# Designing a minibinder against the methyltransferase UbiE

An exposed β-strand poses two chemical problems at once: its backbone needs hydrogen-bond partners, and its side chains need neighbors of suitable shape and polarity. This site on UbiE, a ubiquinone/menaquinone biosynthesis methyltransferase from the Terrabacteria group, presents such strands amid helices and loops. The 66-residue starting binder slots its own strand between two of the target's, then continues through a long loop and two helices.

All structures and outcomes here are computer predictions of binding, not measurements.

Target sequence: MVAKFGEELLEHGCHSYTGIEGSELMYEKAKKQLENKNGTVHFLNLKDYTYPPSTFDLVTSRLALHYIEHLDIIFQNVFQTLKTNGTFTFSVQHPVITSSFESLQTSGKRTSWLVDDYFETGKRVEPWIDQEVIKYHRTTEEYFTLLQQAGFTITSLKEATPNRNCFQDEEEYERRLRIPLFLLFSCRK

Starting binder: FDLLVLNGDLLDFALDDDDPESAIEEEPSAMTEVLSENFPAEDAEVISEFLREQSEEQLEYLREIR

Folding the sequences together gives this model.
Amino acid sequence: MVAKFGEELLEHGCHSYTGIEGSELMYEKAKKQLENKNGTVHFLNLKDYTYPPSTFDLVTSRLALHYIEHLDIIFQNVFQTLKTNGTFTFSVQHPVITSSFESLQTSGKRTSWLVDDYFETGKRVEPWIDQEVIKYHRTTEEYFTLLQQAGFTITSLKEATPNRNCFQDEEEYERRLRIPLFLLFSCRK
Amino acid sequence: FDLLVLNGDLLDFALDDDDPESAIEEEPSAMTEVLSENFPAEDAEVISEFLREQSEEQLEYLREIR
Repeated sequence: MVAKFGEELLEHGCHSYTGIEGSELMYEKAKKQLENKNGTVHFLNLKDYTYPPSTFDLVTSRLALHYIEHLDIIFQNVFQTLKTNGTFTFSVQHPVITSSFESLQTSGKRTSWLVDDYFETGKRVEPWIDQEVIKYHRTTEEYFTLLQQAGFTITSLKEATPNRNCFQDEEEYERRLRIPLFLLFSCRK
Repeated sequence: FDLLVLNGDLLDFALDDDDPESAIEEEPSAMTEVLSENFPAEDAEVISEFLREQSEEQLEYLREIR
């Protein structure tokens, strides 16, 4: 299976694709796939990209922004790089999850998650594979406020409820309903 | 349309080692809903298919490094 980075979009109505990749491996795959296409990829930290003004109709980000310390600056850059009436849509790990990673001290199928220090925004450390990963906890309200302060109109907020059709086992579906994993926003310039 | 994608290192499916496949569907499905509400329908369908395929590729990669 070959990783896909906008190639199909360019074949089906996307005029141009620009990707900012934090992973060198994914950057190299995307660069190769986009050769001779109207697609560009950069291997950069999101804070280091030079966001051209009023250039994009849509900016998307999936499960990446909770790694960003100065999210207010990223939101301001995204606002400026969007065309008038442009859309910004993104997902993050849910604030319920990022509040405390204490629940990860045990493994297995969970039916609850420990919420602690929810209003103490800032750095959190998550155990991941053989290392620790730094994330930045923000409340749902803080995300909302930062978007408004950047100038966005917030058009949707979703918490990504499980879809029954994706589950073979009713018990697993019911377990997944107990803990929110994702928070999503859609915004308009 | 002109598209900018802001990607991190990996999709974050490590929260529940027993259920990464179910989590990979929840987020793209919600993204599809939101795109359909706020972007022209034909474009939303193309973007939604891209996001779903990207998630499947990322999950396969995660399985390989585990």

## The binder's N-terminus and helices

The first step combines F1N, L3I and A23W, and predicted affinity falls. The binder's Asn1 lacks the packing that Phe1 has against the target's Gly13 and Cys14. Ile3 keeps its backbone pairing but trades the target's Tyr17 for Leu9 and Cys14, while the bulky Trp23 reaches only Phe182, as alanine does. No single substitution can be blamed, and the starting binder remains the best design so far.

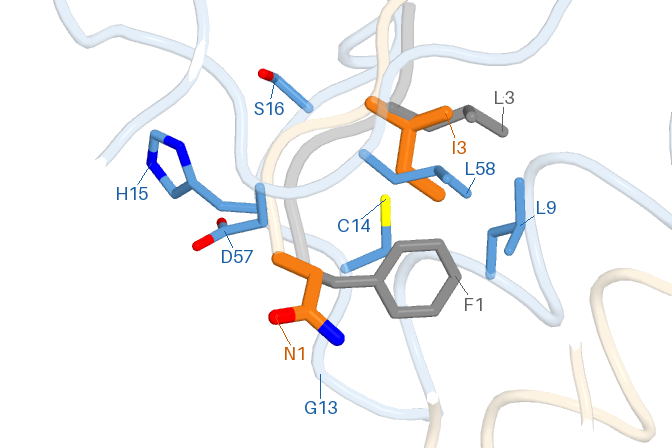
L3I and F1N near the target's Leu9, Cys14, Asp57 and Leu58, with old side chains gray, new ones orange and target residues blue. Only one of the repeated predictions is pictured each time, with dashes for its possible hydrogen bonds; the text follows the consensus of the predictions, so the two can differ.

A23L alone leaves the modelled interface about as good as before. From the first helix, leucine adds the target's Arg176 and Leu181 to the existing contact with Phe182. Touching more residues brings no evident benefit here, and alanine stays.

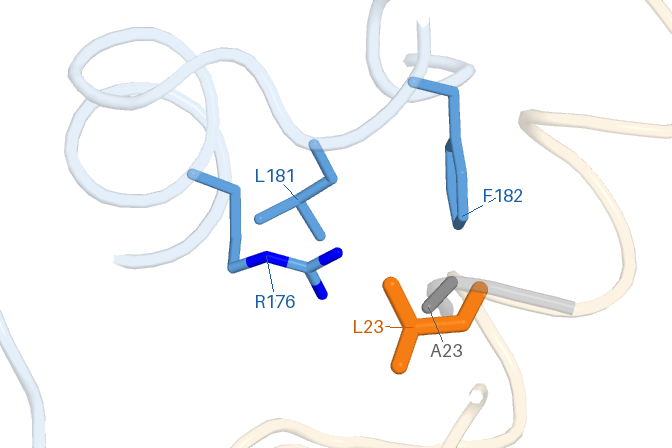
A23L with the target's Arg176, Leu181 and Phe182.

With F1Y, predicted affinity holds steady. Tyrosine lies against the target's Gly13, Cys14 and Asp57 just as phenylalanine does, so its hydroxyl seems to be tolerated without contributing. Phe1 is retained.

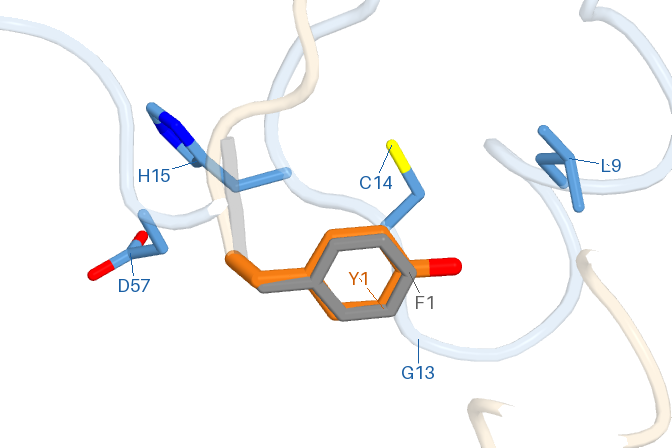
F1Y beside the target's Gly13, Cys14, His15 and Asp57.

I47K, in the second helix, is expected neither to help nor to hurt. The binder's Ile47 rests on the target's Leu58, whereas lysine finds no lasting partner. That hydrophobic contact appears dispensable, but the substitution offers no gain and is dropped.

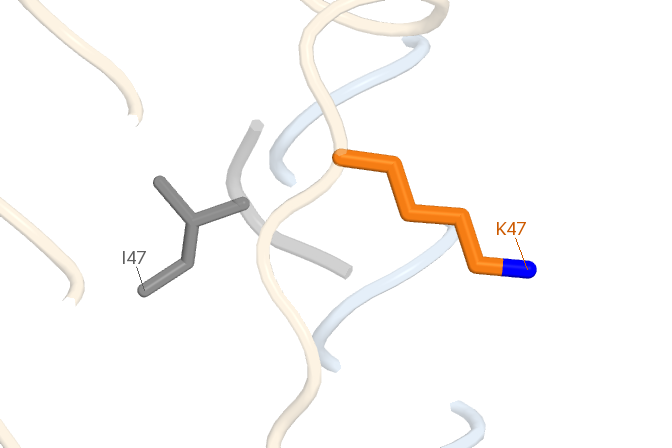
I47K, with the old binder overlaid on the new pose and no target residue near enough to draw.

Pairing F1H with E60D also makes little difference to the prediction. The binder's His1 keeps the backbone bonds to the target's His15 and Ser16 and still touches Cys14 and Asp57, though not Gly13. Position 60 has no stable contact with either acid. Neither substitution is adopted.

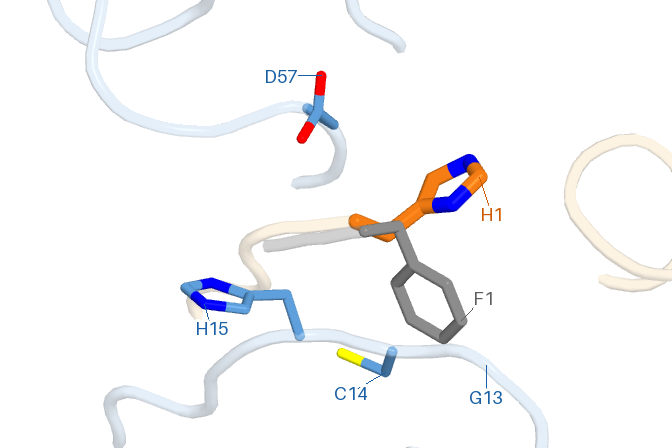
F1H near the target's Gly13, Cys14, His15 and Asp57.

## The end of the strand and the long loop

The next step is N7S, and the modelled interface improves. At the end of the binder's strand, serine preserves asparagine's backbone pairing with the target's Ile20 and its hydrogen bond to Glu21, while a backbone bond to Gly22 disappears. A smaller polar residue may fit this spot more easily, but the contacts do not explain the gain. Ser7 joins the best design so far.

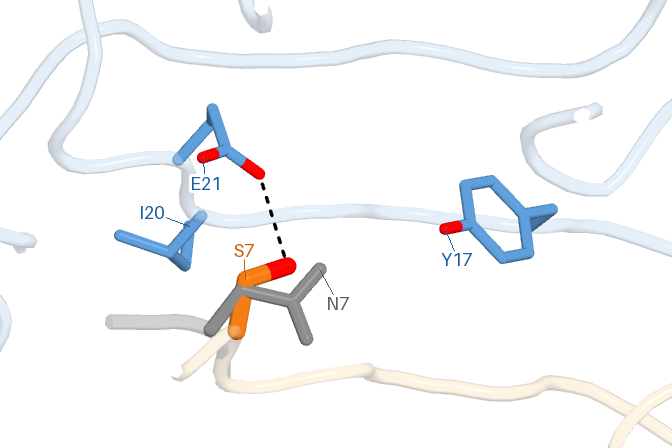
N7S with the target's Tyr17, Ile20 and Glu21.

Together, D12F, L15F and Q54M are expected to hurt. In the binder's loop, Phe12 packs against the target's Trp128, Gln131 and Val133 but cannot make aspartate's salt bridge to Lys135. Phe15 finds Arg110, Trp113, Ile179 and Leu181 where leucine has no steady partner. In the second helix, Met54 forfeits glutamine's hydrogen bond to the target's Arg62. The added greasy contact may not repay the lost polar bonds, and all three are discarded.

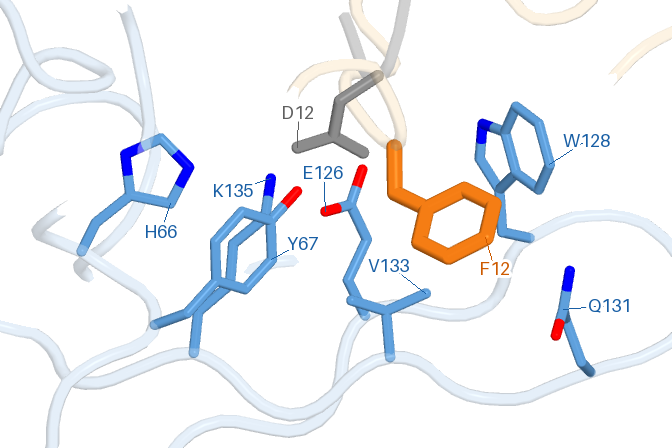
D12F among the target's Tyr67, Glu126, Trp128, Val133 and Lys135.

When V5E and A14P enter together, predicted affinity falls. The binder's Glu5 retains valine's strand pairing and adds a hydrogen bond to the target's Tyr17. Pro14 reaches the target's Phe182, which the binder's Ala23 now leaves. Proline may be redirecting the loop, though the cause is unclear. The N7S design remains the best so far.

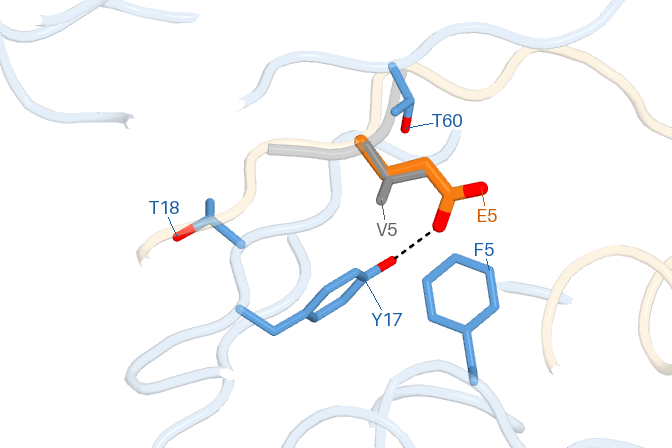
V5E beside the target's Phe5, Tyr17, Thr18 and Thr60.

## The middle of the strand

With L3A, the modelled interface deteriorates sharply. Alanine keeps the backbone bonds to the target's Ser16 and Thr18 but loses leucine's packing against Tyr17 and Leu58. A methyl group probably leaves this hydrophobic space unfilled, and backbone pairing does not compensate. Leu3 stays.

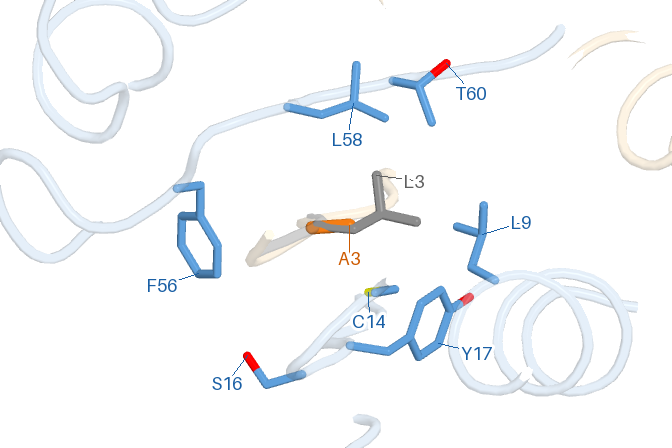
L3A with the target's Ser16, Tyr17, Leu58 and Thr60.

L4S brings a steep fall in predicted affinity. On the opposite face of the strand, the binder's Leu4 nestles among the target's Thr18, Ile20, Tyr49, Tyr51, Phe56 and Val59. Serine packs only against Phe56 and adds a hydrogen bond to the Thr18 backbone. That seems a poor exchange for filling a largely nonpolar pocket, so Leu4 stays too.

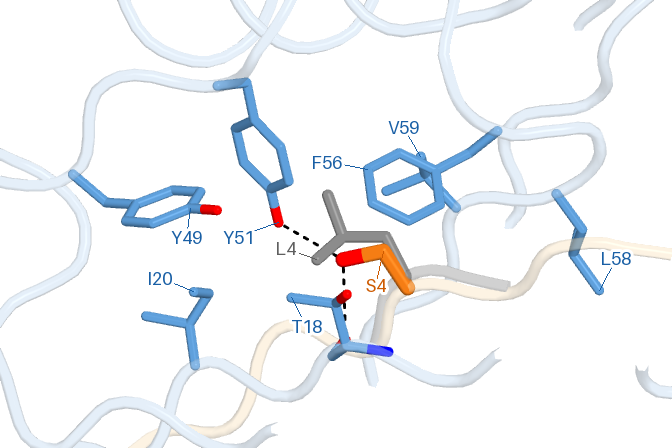
L4S amid the target's Ile20, Tyr49, Tyr51, Phe56 and Val59.

L6S combined with E57R is expected to help. The binder's Ser6 gives up leucine's packing on the target's Ile20 and Val59, but it and the binder's Gly8 now pair with the backbone of Arg62. In the second helix, Glu57 only grazes the target's N-terminus, whereas Arg57 lies against Ala3, Phe5 and Met26 and bonds to the Lys4 backbone. The longer strand pairing, the arginine or both could be responsible. Both substitutions carry forward.

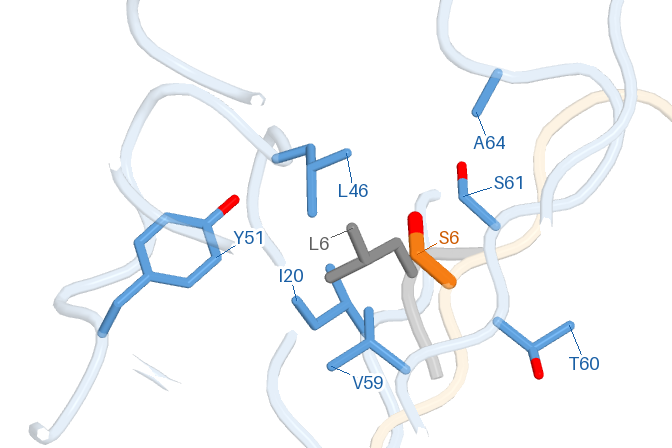
L6S with the target's Ile20, Leu46, Val59, Thr60 and Ser61.

## Where strand, loop and second helix meet the target

V5E and A14P return, this time with F50A, and predicted affinity rises. The binder's Glu5 again hydrogen-bonds to the target's Tyr17 and now also touches Phe5. Pro14 settles against Ile97, Trp113 and Leu181, where alanine makes only glancing contact with the target. Ala50 keeps the target's Phe5 and Leu9 but withdraws from Gly6 and Tyr17.

Removing the ring at position 50 may make room for glutamate beside the target's Tyr17. However, the binder has also gained Ser6 and Arg57 since the pair was first tried, so F50A cannot take sole credit. All three enter the best design so far.

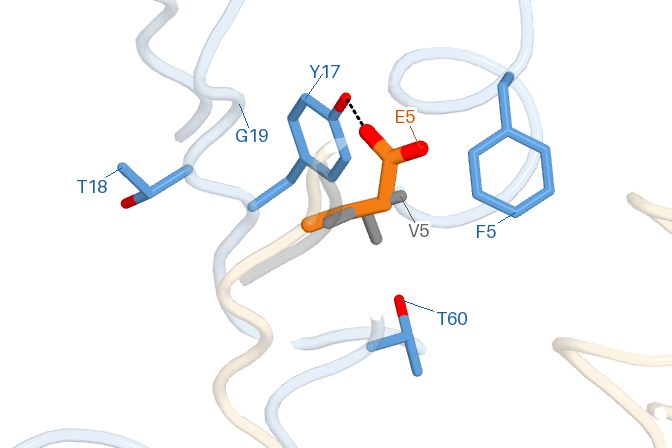
V5E with the target's Phe5, Tyr17, Thr18 and Thr60.

The combination D2K, S6L and L51N is expected to hurt badly. The binder's Lys2 loses aspartate's hydrogen bonds to the target's His15 and Ser16, and puts a positive charge where there was a salt bridge to Lys83. Leu6 regains its old packing, but the backbone pairing with the target's Arg62 is lost, and Asn51 no longer touches the target's Phe5. The charge reversal is a plausible cause, though not an isolated one. None is kept.

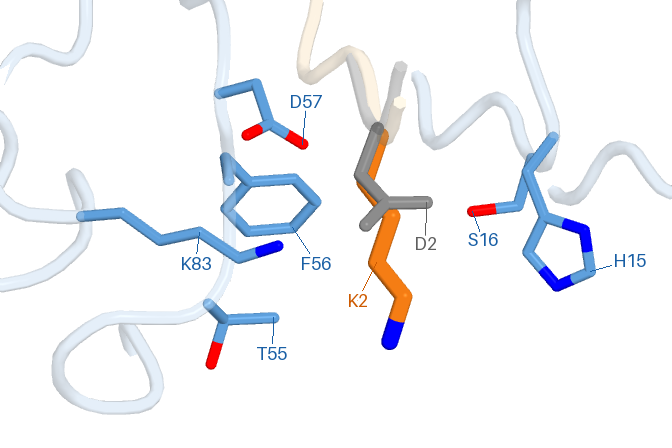
D2K near the target's His15, Ser16, Asp57 and Lys83.

Under L3A, G8V and D12N, the modelled interface deteriorates greatly. The binder's Ala3 again loses its hydrophobic contacts, and Val8 leans on the target's Arg62 without glycine's backbone bond. Neutral Asn12 retains a backbone hydrogen bond to the target's Lys135 but no salt bridge. L3A was very costly alone, so this step says little about its companions, and the set is dropped.

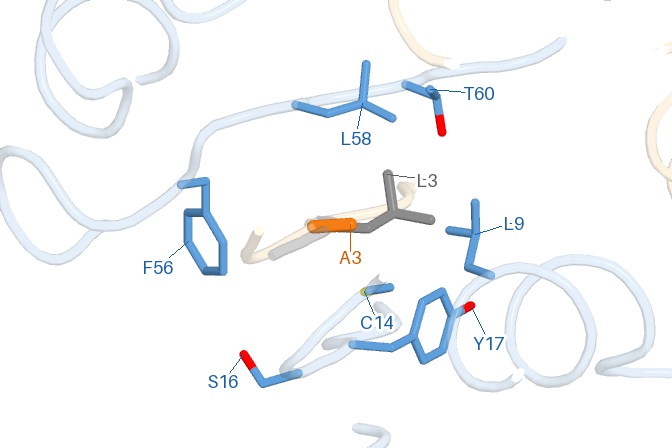
L3A beside the target's Tyr17, Leu58 and Thr60.

D12M by itself sends predicted affinity far down. The binder's Asp12 forms a salt bridge with the target's Lys135, hydrogen-bonds to Tyr67 and packs on Trp128, while methionine merely brushes Trp128. The carboxylate thus appears valuable despite the nearby Glu126, consistent with the losses in the steps containing Phe12 or Asn12. Aspartate stays.

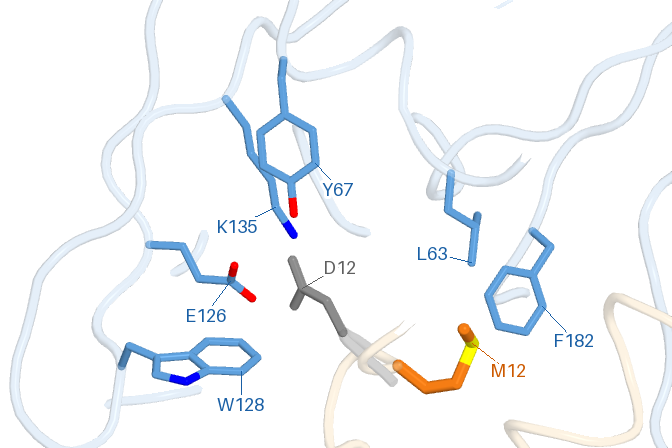
D12M with the target's Tyr67, Glu126, Trp128 and Lys135.

## The complete interface

The best design overall carries V5E, L6S, N7S, A14P, F50A and E57R. Its predicted binding is far better than the starting binder's, and the interface is modelled with confidence. In this complex, the binder's Arg57 forms a salt bridge with the target's Glu8.

Final binder: FDLLESSGDLLDFPLDDDDPESAIEEEPSAMTEVLSENFPAEDAEVISEALREQSERQLEYLREIR

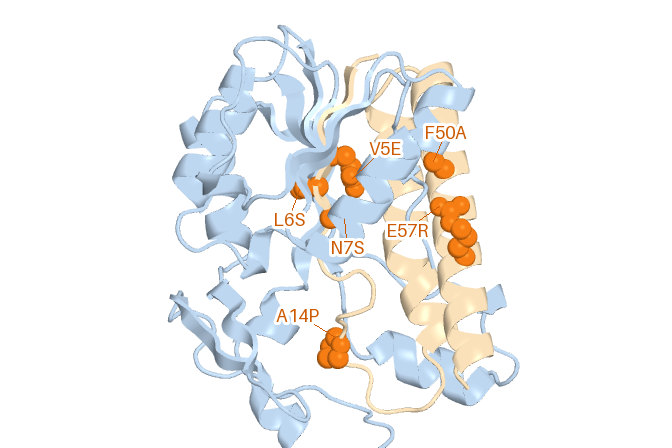
The whole final complex, with the target pale blue, the binder pale orange and the substituted side chains as orange spheres.

## What UbiE wants from a binder

The predictions favor a strand paired with the target's Ser16 to Ile20 on one side and Asp57 to Arg62 on the other. The clearest side-chain needs are leucine-like bulk at binder position 3, against Tyr17 and Leu58, and at position 4, in the pocket around Ile20, Tyr49 and Phe56. In the loop, they favor aspartate at position 12, facing Lys135 and Tyr67.

Serine is preferred to asparagine at binder position 7. Ser6 with Arg57, and Glu5 with Pro14 and Ala50, are supported only as groups, while Asp2 and Gly8 look worth keeping on less direct evidence. Positions 1, 23, 47 and 60 tolerate some variation. The first helix's contacts, including Glu27 with the target's Arg62, are largely untested.

The predictions argue against shrinking Leu3 or Leu4, removing the charge at position 12, and assuming that a larger hydrophobic side chain helps simply because it touches more of the target.